# Reading the binding surface of a Roadblock domain

A phenylalanine in a loop, just past a pair of aspartates, is the landmark of this site on a Roadblock/LAMTOR2 domain-containing protein from Microbacterium. Beside it runs a helical stretch rich in serine and alanine, with an arginine near each end.

The target: MSTALHQDADVIALATDVLGAFAAHSTSLTYASVLTDDGFEVASQHGAVAQNGGRFASIASSLQALGEAAVRELRLGGASSVLVFSDAGHIVQVRVEGSTLVLAALFGSGETLGHALALARRAASDLGRSLPRTG

The starting design, a 72-residue minibinder: SPEEAYARYALRKGDEAIAKYEEAGLTDDALYKILRILVAAARTTKDPRSKRTLHGVILRHAEQLDKELAAR

The predicted pose of the binder on its target:
Amino acid sequence: MSTALHQDADVIALATDVLGAFAAHSTSLTYASVLTDDGFEVASQHGAVAQNGGRFASIASSLQALGEAAVRELRLGGASSVLVFSDAGHIVQVRVEGSTLVLAALFGSGETLGHALALARRAASDLGRSLPRTG
Amino acid sequence: SPEEAYARYALRKGDEAIAKYEEAGLTDDALYKILRILVAAARTTKDPRSKRTLHGVILRHAEQLDKELAAR
Repeated sequence: MSTALHQDADVIALATDVLGAFAAHSTSLTYASVLTDDGFEVASQHGAVAQNGGRFASIASSLQALGEAAVRELRLGGASSVLVFSDAGHIVQVRVEGSTLVLAALFGSGETLGHALALARRAASDLGRSLPRTG
Repeated sequence: SPEEAYARYALRKGDEAIAKYEEAGLTDDALYKILRILVAAARTTKDPRSKRTLHGVILRHAEQLDKELAAR
């Protein structure tokens, strides 16, 4: 019937390709991941600094779930990005439309938020268009 | 119902992981603090889709906390 997305070889390959292209267009990306709603990593792209993928997946999925719950409660719509600005960099997360996947990325402080968000949105859109449609 | 059973299971696993971290004195840990927020949000959120997503995240988070505690 259905294979969990993080175990689906075709989905893993698509996500890996998208993350590779995403990383190639950024000068400050330190880590990126495609995650399921509940925090299973489908694919990742590392920068120069190693990240704990399991811990990052937990943090990112929590932020997305809380943000989406908040926008639904406040009647702000369905599709959501989560943005966190910090002194050393930014977290940028975008829901992959029509799926249970989230693209989550860490950028250095040198990347403008507008550019980081534009890159993340393009990557999420590319992945969403490539995913097979079922049922 | 299966959804009610899943919700009870998820909240129990979240509560158990929270308690383990409190017993160990690890209340400054970021994942612990986030898990407490997730459990509270799941209990108060009315939207069924949001609740289901939050329950899944709680289970994954509790699993991660258990893994990190065992590695100590």

Every structure and verdict here is a computer's prediction, not a measurement at the bench.

Each candidate is made from the incumbent, the best design so far, and compared with it. Swaps are always in the binder, and target residues are labelled as such. The starting design has no reliable placement on the target, so its residues begin without known partners.

## Helix 3 and its neighbors

Q: Is V57N, which trades a greasy helix 3 valine for a polar amide, likely to strengthen binding?

A: No, it is probably neutral. The binder's position remains uncertain, and the incumbent stays.

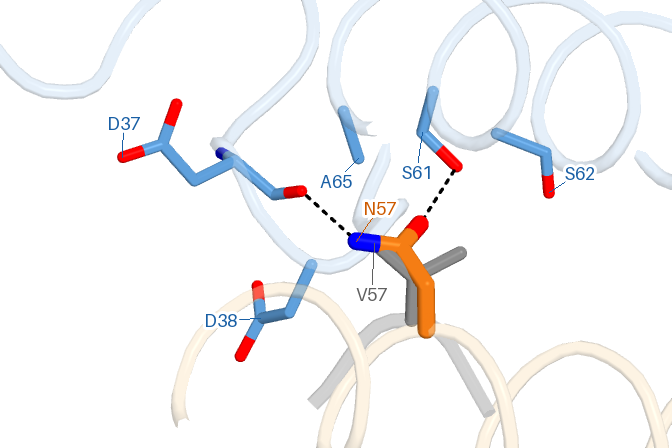
V57N near target Asp38, Ser61 and Ser62, with the old side chain gray, the new one orange and target residues blue. Throughout, dashed lines are the polar contacts of just the one model drawn; some don't hold up in repeat predictions, and the text doesn't count them.

Q: K46L removes a charge from the loop before helix 3, and V57Q tries a longer amide. Does the binder become less sticky?

A: Yes, it is predicted to be less sticky. Neither amide at 57 has settled the binder, though this decline could come from either swap.

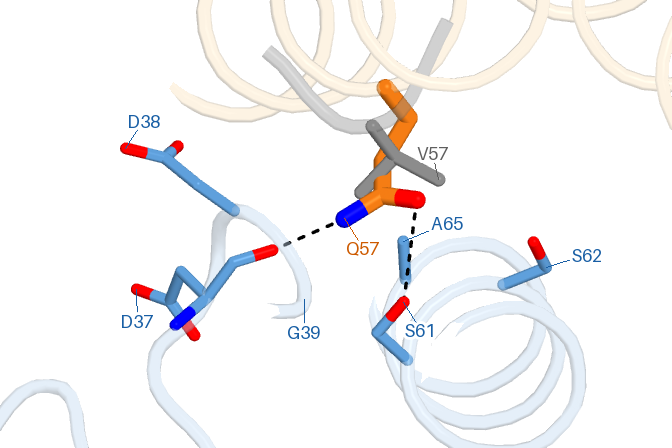
V57Q near target Asp38, Ser61 and Ser62.

Q: S50E/T53V/R60L/Q64A adds an acid to helix 3 and makes three polar positions nonpolar. Does it retain, exceed or fall short of the incumbent's binding?

A: It falls short in the prediction. A greasier helix brings no definite placement, leaving no contacts to explain why.

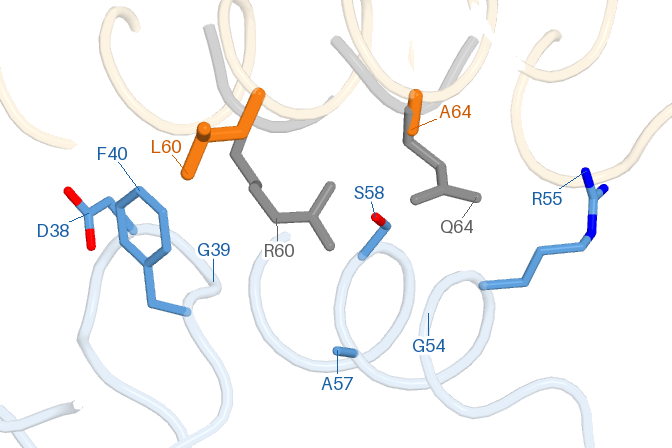
R60L and Q64A with target Asp38, Phe40, Arg55 and Ser58.

Q: L31Y puts an aromatic ring on helix 2, and R49D reverses a charge on helix 3. Does the pair cost us anything?

A: Yes, some predicted binding is lost. The binder is still adrift, and the two effects cannot be separated.

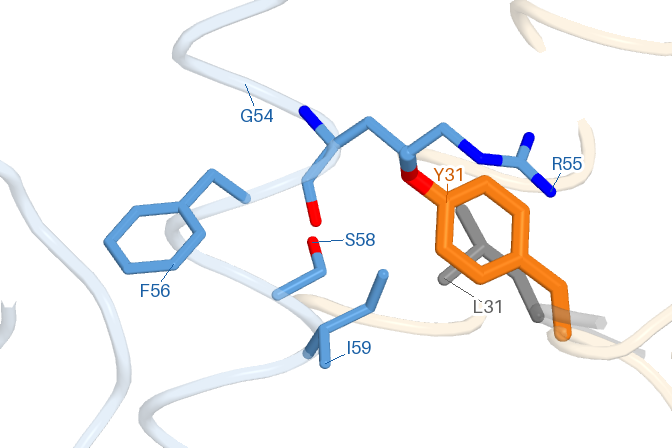
L31Y near target Arg55, Ser58 and Ile59.

Q: What happens with A41L/G56S/V57L/R60M, which enlarges a helix 2 alanine and two helix 3 residues while removing an arginine's charge?

A: Binding probably deteriorates. The extra hydrophobic surface yields no trustworthy interface.

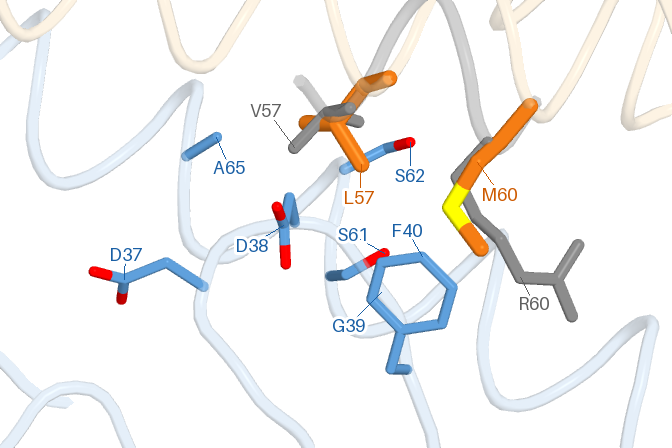
V57L and R60M with target Asp38, Phe40 and Ser62.

Q: D29S/L31N makes helix 2's start and the preceding loop small and polar, while L54F/R60K gives helix 3 a ring and a different base. Are all four together likely to strengthen binding?

A: No, they probably weaken it. With the placement unresolved, no individual swap can be blamed.

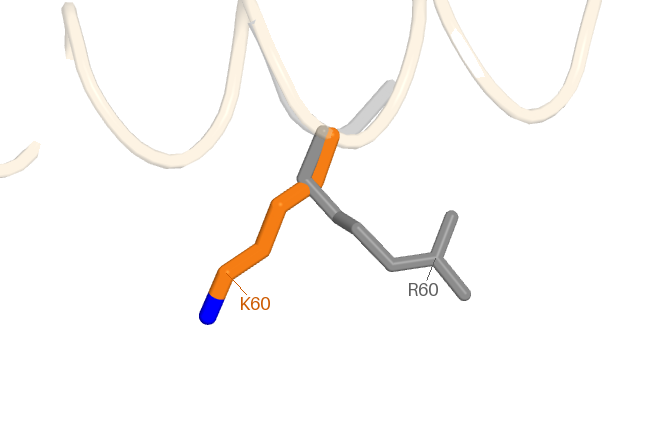
R60K, with the old binder laid onto the new pose and no target residue close enough to draw.

## Helix 1 and the middle of helix 3

Q: D47L takes an acid out of the loop before helix 3, and H61E puts one into that helix. Is the binder less sticky?

A: Yes, less sticky, as modelled. Moving the charge produces no dependable contacts, so the cause is unclear.

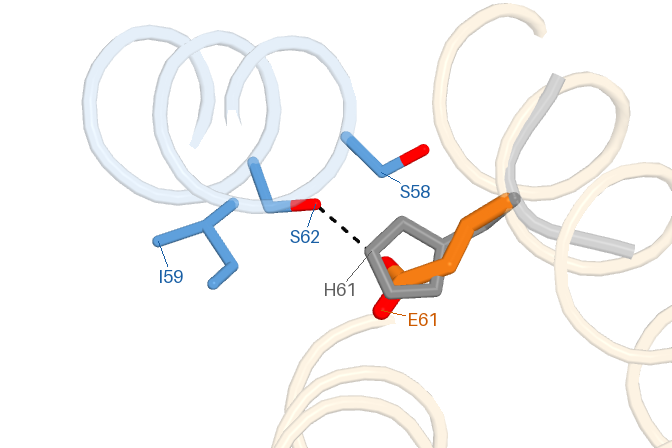
H61E near target Ser58, Ile59 and Ser62.

Q: Y6F removes a hydroxyl from helix 1. Does predicted binding hold, rise or fall?

A: It roughly holds. This conservative swap leaves the binder unplaced, and the starting design remains the incumbent.

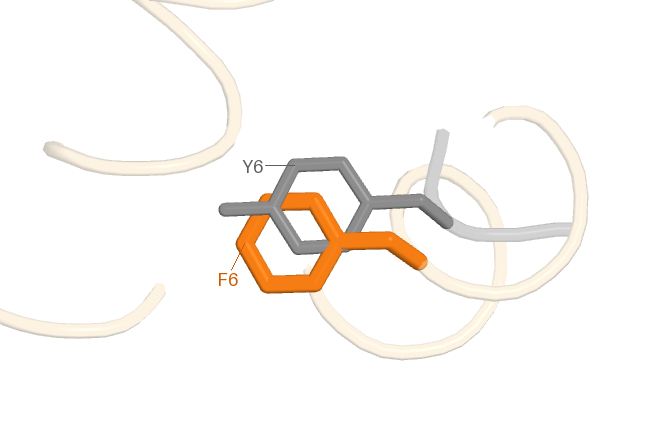
Y6F, with no target residue close enough to draw.

Q: K20R exchanges bases on helix 1, and H61N replaces a helix 3 histidine with a small amide. Does this cost any binding?

A: No, predicted binding improves greatly, and this candidate becomes the incumbent. The binder now has a well-defined position, with Asn61 hydrogen bonding to target Ser62 and Arg20 making no lasting target contact. A compact amide suits a serine hydroxyl on a closely approached helix, so Asn61 is the likelier contributor, although neither swap is tested alone.

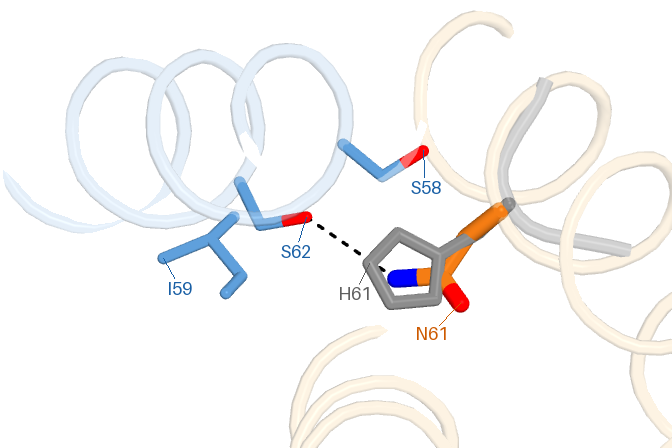
H61N with target Ser58, Ile59 and Ser62.

Q: Binder Arg60 lies against target Asp38, Gly39 and Phe40 and hydrogen bonds to the glycine's backbone, while Asn61 holds target Ser62. What happens with R60V/N61Q?

A: Binding probably deteriorates. Gln61 keeps the serine bond and Val60 still touches target Asp38 and Phe40, but target Gly39 is out of reach. Binder Gln64 also leaves target Gly54. The short valine may cover the loop less well, or the longer amide may nudge the helices apart.

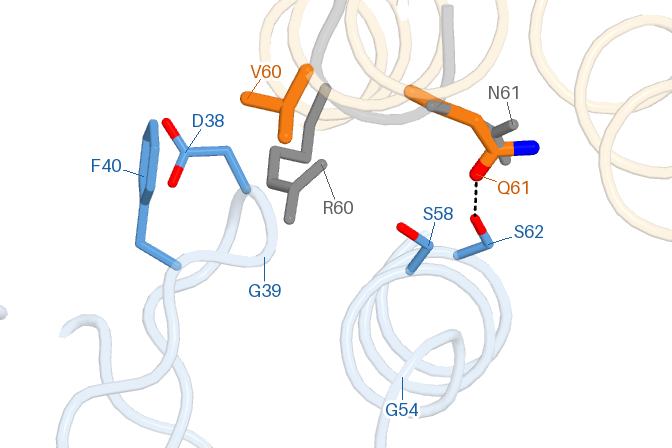
R60V and N61Q with target Asp38, Gly39, Phe40 and Ser62.

## Helix 2 and the start of helix 3

Q: On helix 2, Ile34 grazes target Ile59 and Ser62, and Leu38 rests on target Ser62 and Leu66. Binder Asp47 brushes target Arg72, and Leu54 meets target Ala65. Is I34Q/L38P/D47E/L54Q likely to strengthen binding?

A: No, it probably weakens it severely. The binder loses its defined position. Proline tends to break helices, and the glutamines put polar groups where hydrocarbon met the target; either could be responsible.

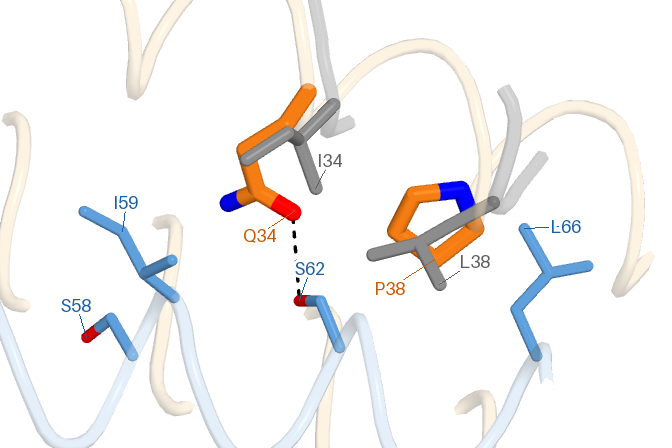
I34Q and L38P with target Ile59, Ser62 and Leu66.

Q: Binder Leu31 nestles against target Arg55, Ser58 and Ile59, and Leu38 against target Ser62 and Leu66. Binder Arg49 sits near the like-charged target Arg72, while Glu68 forms a salt bridge with target Arg55. Is L31F/L38M/R49V/E68L less sticky?

A: Yes, it is predicted to be far less sticky, with no reliable placement left. Any relief from removing the repulsion may be outweighed by losing the salt bridge or reshaping two well-fitted leucines.

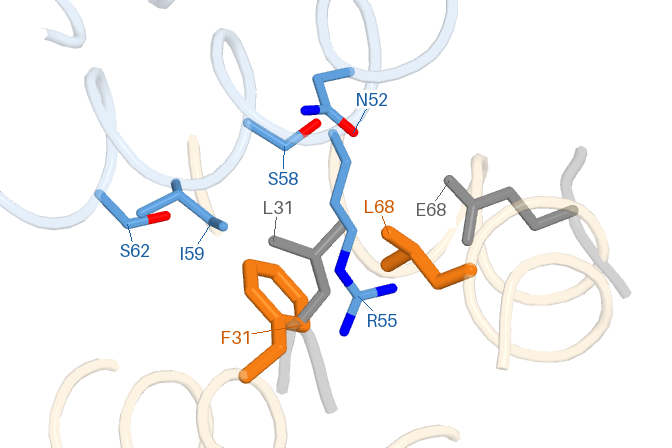
L31F and E68L with target Arg55, Ser58 and Ile59.

Q: Binder Ser50, early in helix 3, touches target Ala69 and hydrogen bonds to target Arg72. Does S50D retain, exceed or fall short of the incumbent's binding?

A: It exceeds it in the prediction and becomes the incumbent. Asp50 keeps the alanine contact and forms a salt bridge with target Arg72. Binder Asp47 now pairs with that arginine too, although Thr53 lets go of target Ala65.

Because this swap stands alone, the credit is clear. A short acid probably grips the arginine better than a hydroxyl does, and may offset nearby binder Arg49. The earlier glutamate at 50 came with other swaps in an unplaced binder, so it is no fair comparison.

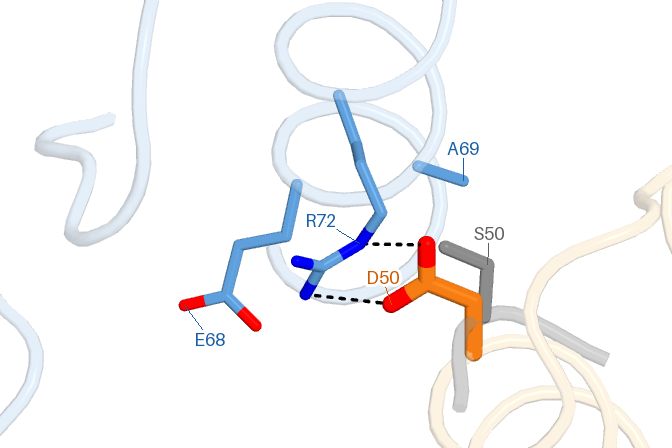
S50D with target Ala69 and Arg72.

Q: Binder Leu31 covers target Arg55, Ser58 and Ile59, while Ile34 only skims target Ile59 and Ser62. Does L31E/I34V cost us anything?

A: Yes, a great deal of predicted binding is lost, along with the binder's placement. An acid near an arginine looks attractive, but it may be a poor substitute for leucine against target Ile59. The smaller valine could also loosen the fit.

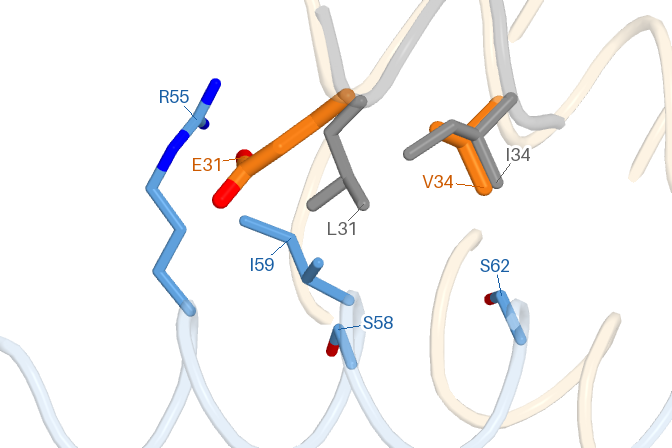
L31E and I34V, laid onto the earlier design's pose, with target Arg55, Ser58, Ile59 and Ser62.

## The two ends of helix 3

Q: Binder Asp47 is paired with target Arg72, and Leu54 touches target Ala65. Gly14 on helix 1 and Ala62 on helix 3 have no regular target partners. What happens with G14A/D47F/L54F/A62V?

A: Binding probably improves, giving a new incumbent. Phe54 spreads across target Ala65, Leu66 and Ala69, where small side chains plausibly leave room for a ring. Phe47 lies against target Arg72, giving up the salt bridge, and binder Arg60 loses its hydrogen bond to target Gly39.

Ala14 and Val62 stay off the interface but might firm up the fold. The gain belongs to the group, and L54F also appeared in an earlier, poorer candidate, so context may matter.

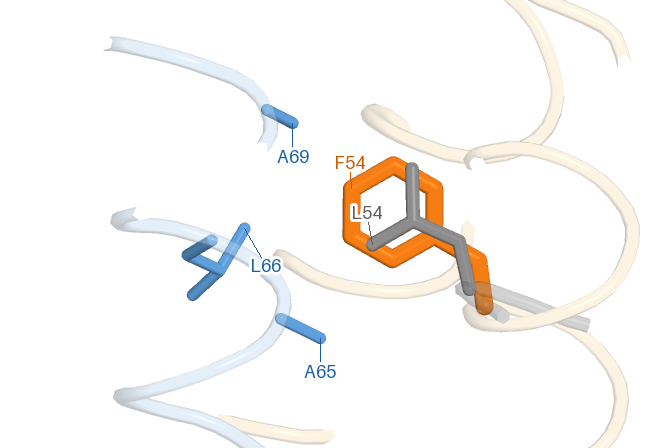
L54F with target Ala65, Leu66 and Ala69.

Q: Binder Phe47 leans on target Arg72, and Gly56 grazes target Asp38. Late in helix 3, Gln64 meets target Gly54, Arg55 and Ser58, and Glu68 pairs with that arginine. Is F47K/G56L/Q64M/E68Q likely to strengthen binding?

A: No, it probably weakens it sharply. Lys47 makes no lasting contact, Leu56 still only grazes target Asp38, and Met64 loses target Ser58. Gln68 keeps a hydrogen bond to target Arg55 but no salt bridge. Binder Arg60 picks up target Asp38 as Val57 loses it. A plausible reading is that both target arginines now face less suitable partners.

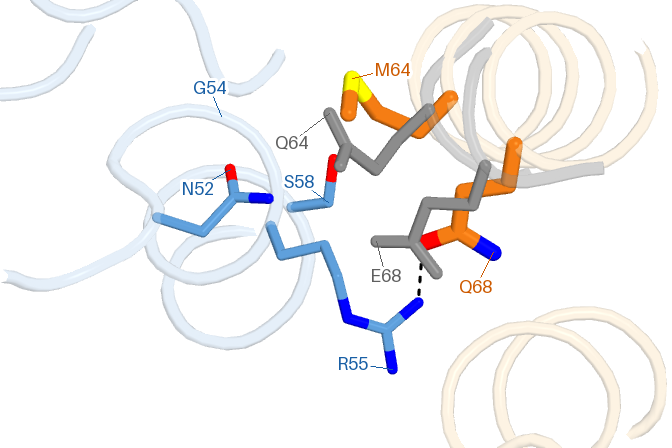
Q64M and E68Q with target Gly54, Arg55 and Ser58.

## The whole interface

The best design carries K20R/H61N, S50D and G14A/D47F/L54F/A62V. It has a confidently modelled interface and is predicted to bind far better than the start.

Its sequence: SPEEAYARYALRKADEAIARYEEAGLTDDALYKILRILVAAARTTKFPRDKRTFHGVILRNVEQLDKELAAR

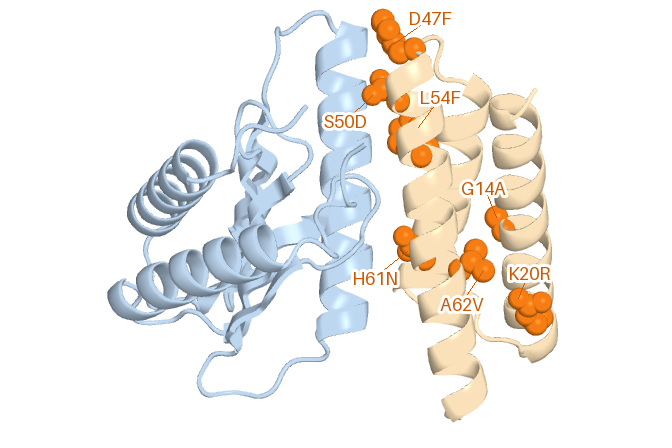
The final complex, with the target pale blue, the binder pale orange and side chains that differ from the start as orange spheres.

The predictions favor acids facing both target arginines: binder Asp29 and Glu68 for Arg55, and binder Asp50 for Arg72, with Phe47 alongside. Only Asp50's benefit is shown in isolation.

Between them, the favored surface is mostly hydrophobic. Binder Leu31 covers target Ile59, Ile37 and Leu38 meet target Leu66, and Phe54 spans target Ala65, Leu66 and Ala69. Binder Val57 sits against target Asp38, Ser61 and Ser62. Amides suit the serines, with binder Asn61 bonding to target Ser62 and Gln64 lying against target Ser58, while the long binder Arg60 reaches target Gly39 and Phe40.

On the evidence of combined swaps, the predictions argue against proline in helix 2, polar replacements at binder positions 31, 34 and 54, shortening Arg60, neutralizing Glu68, and adding positive charge near target Arg72.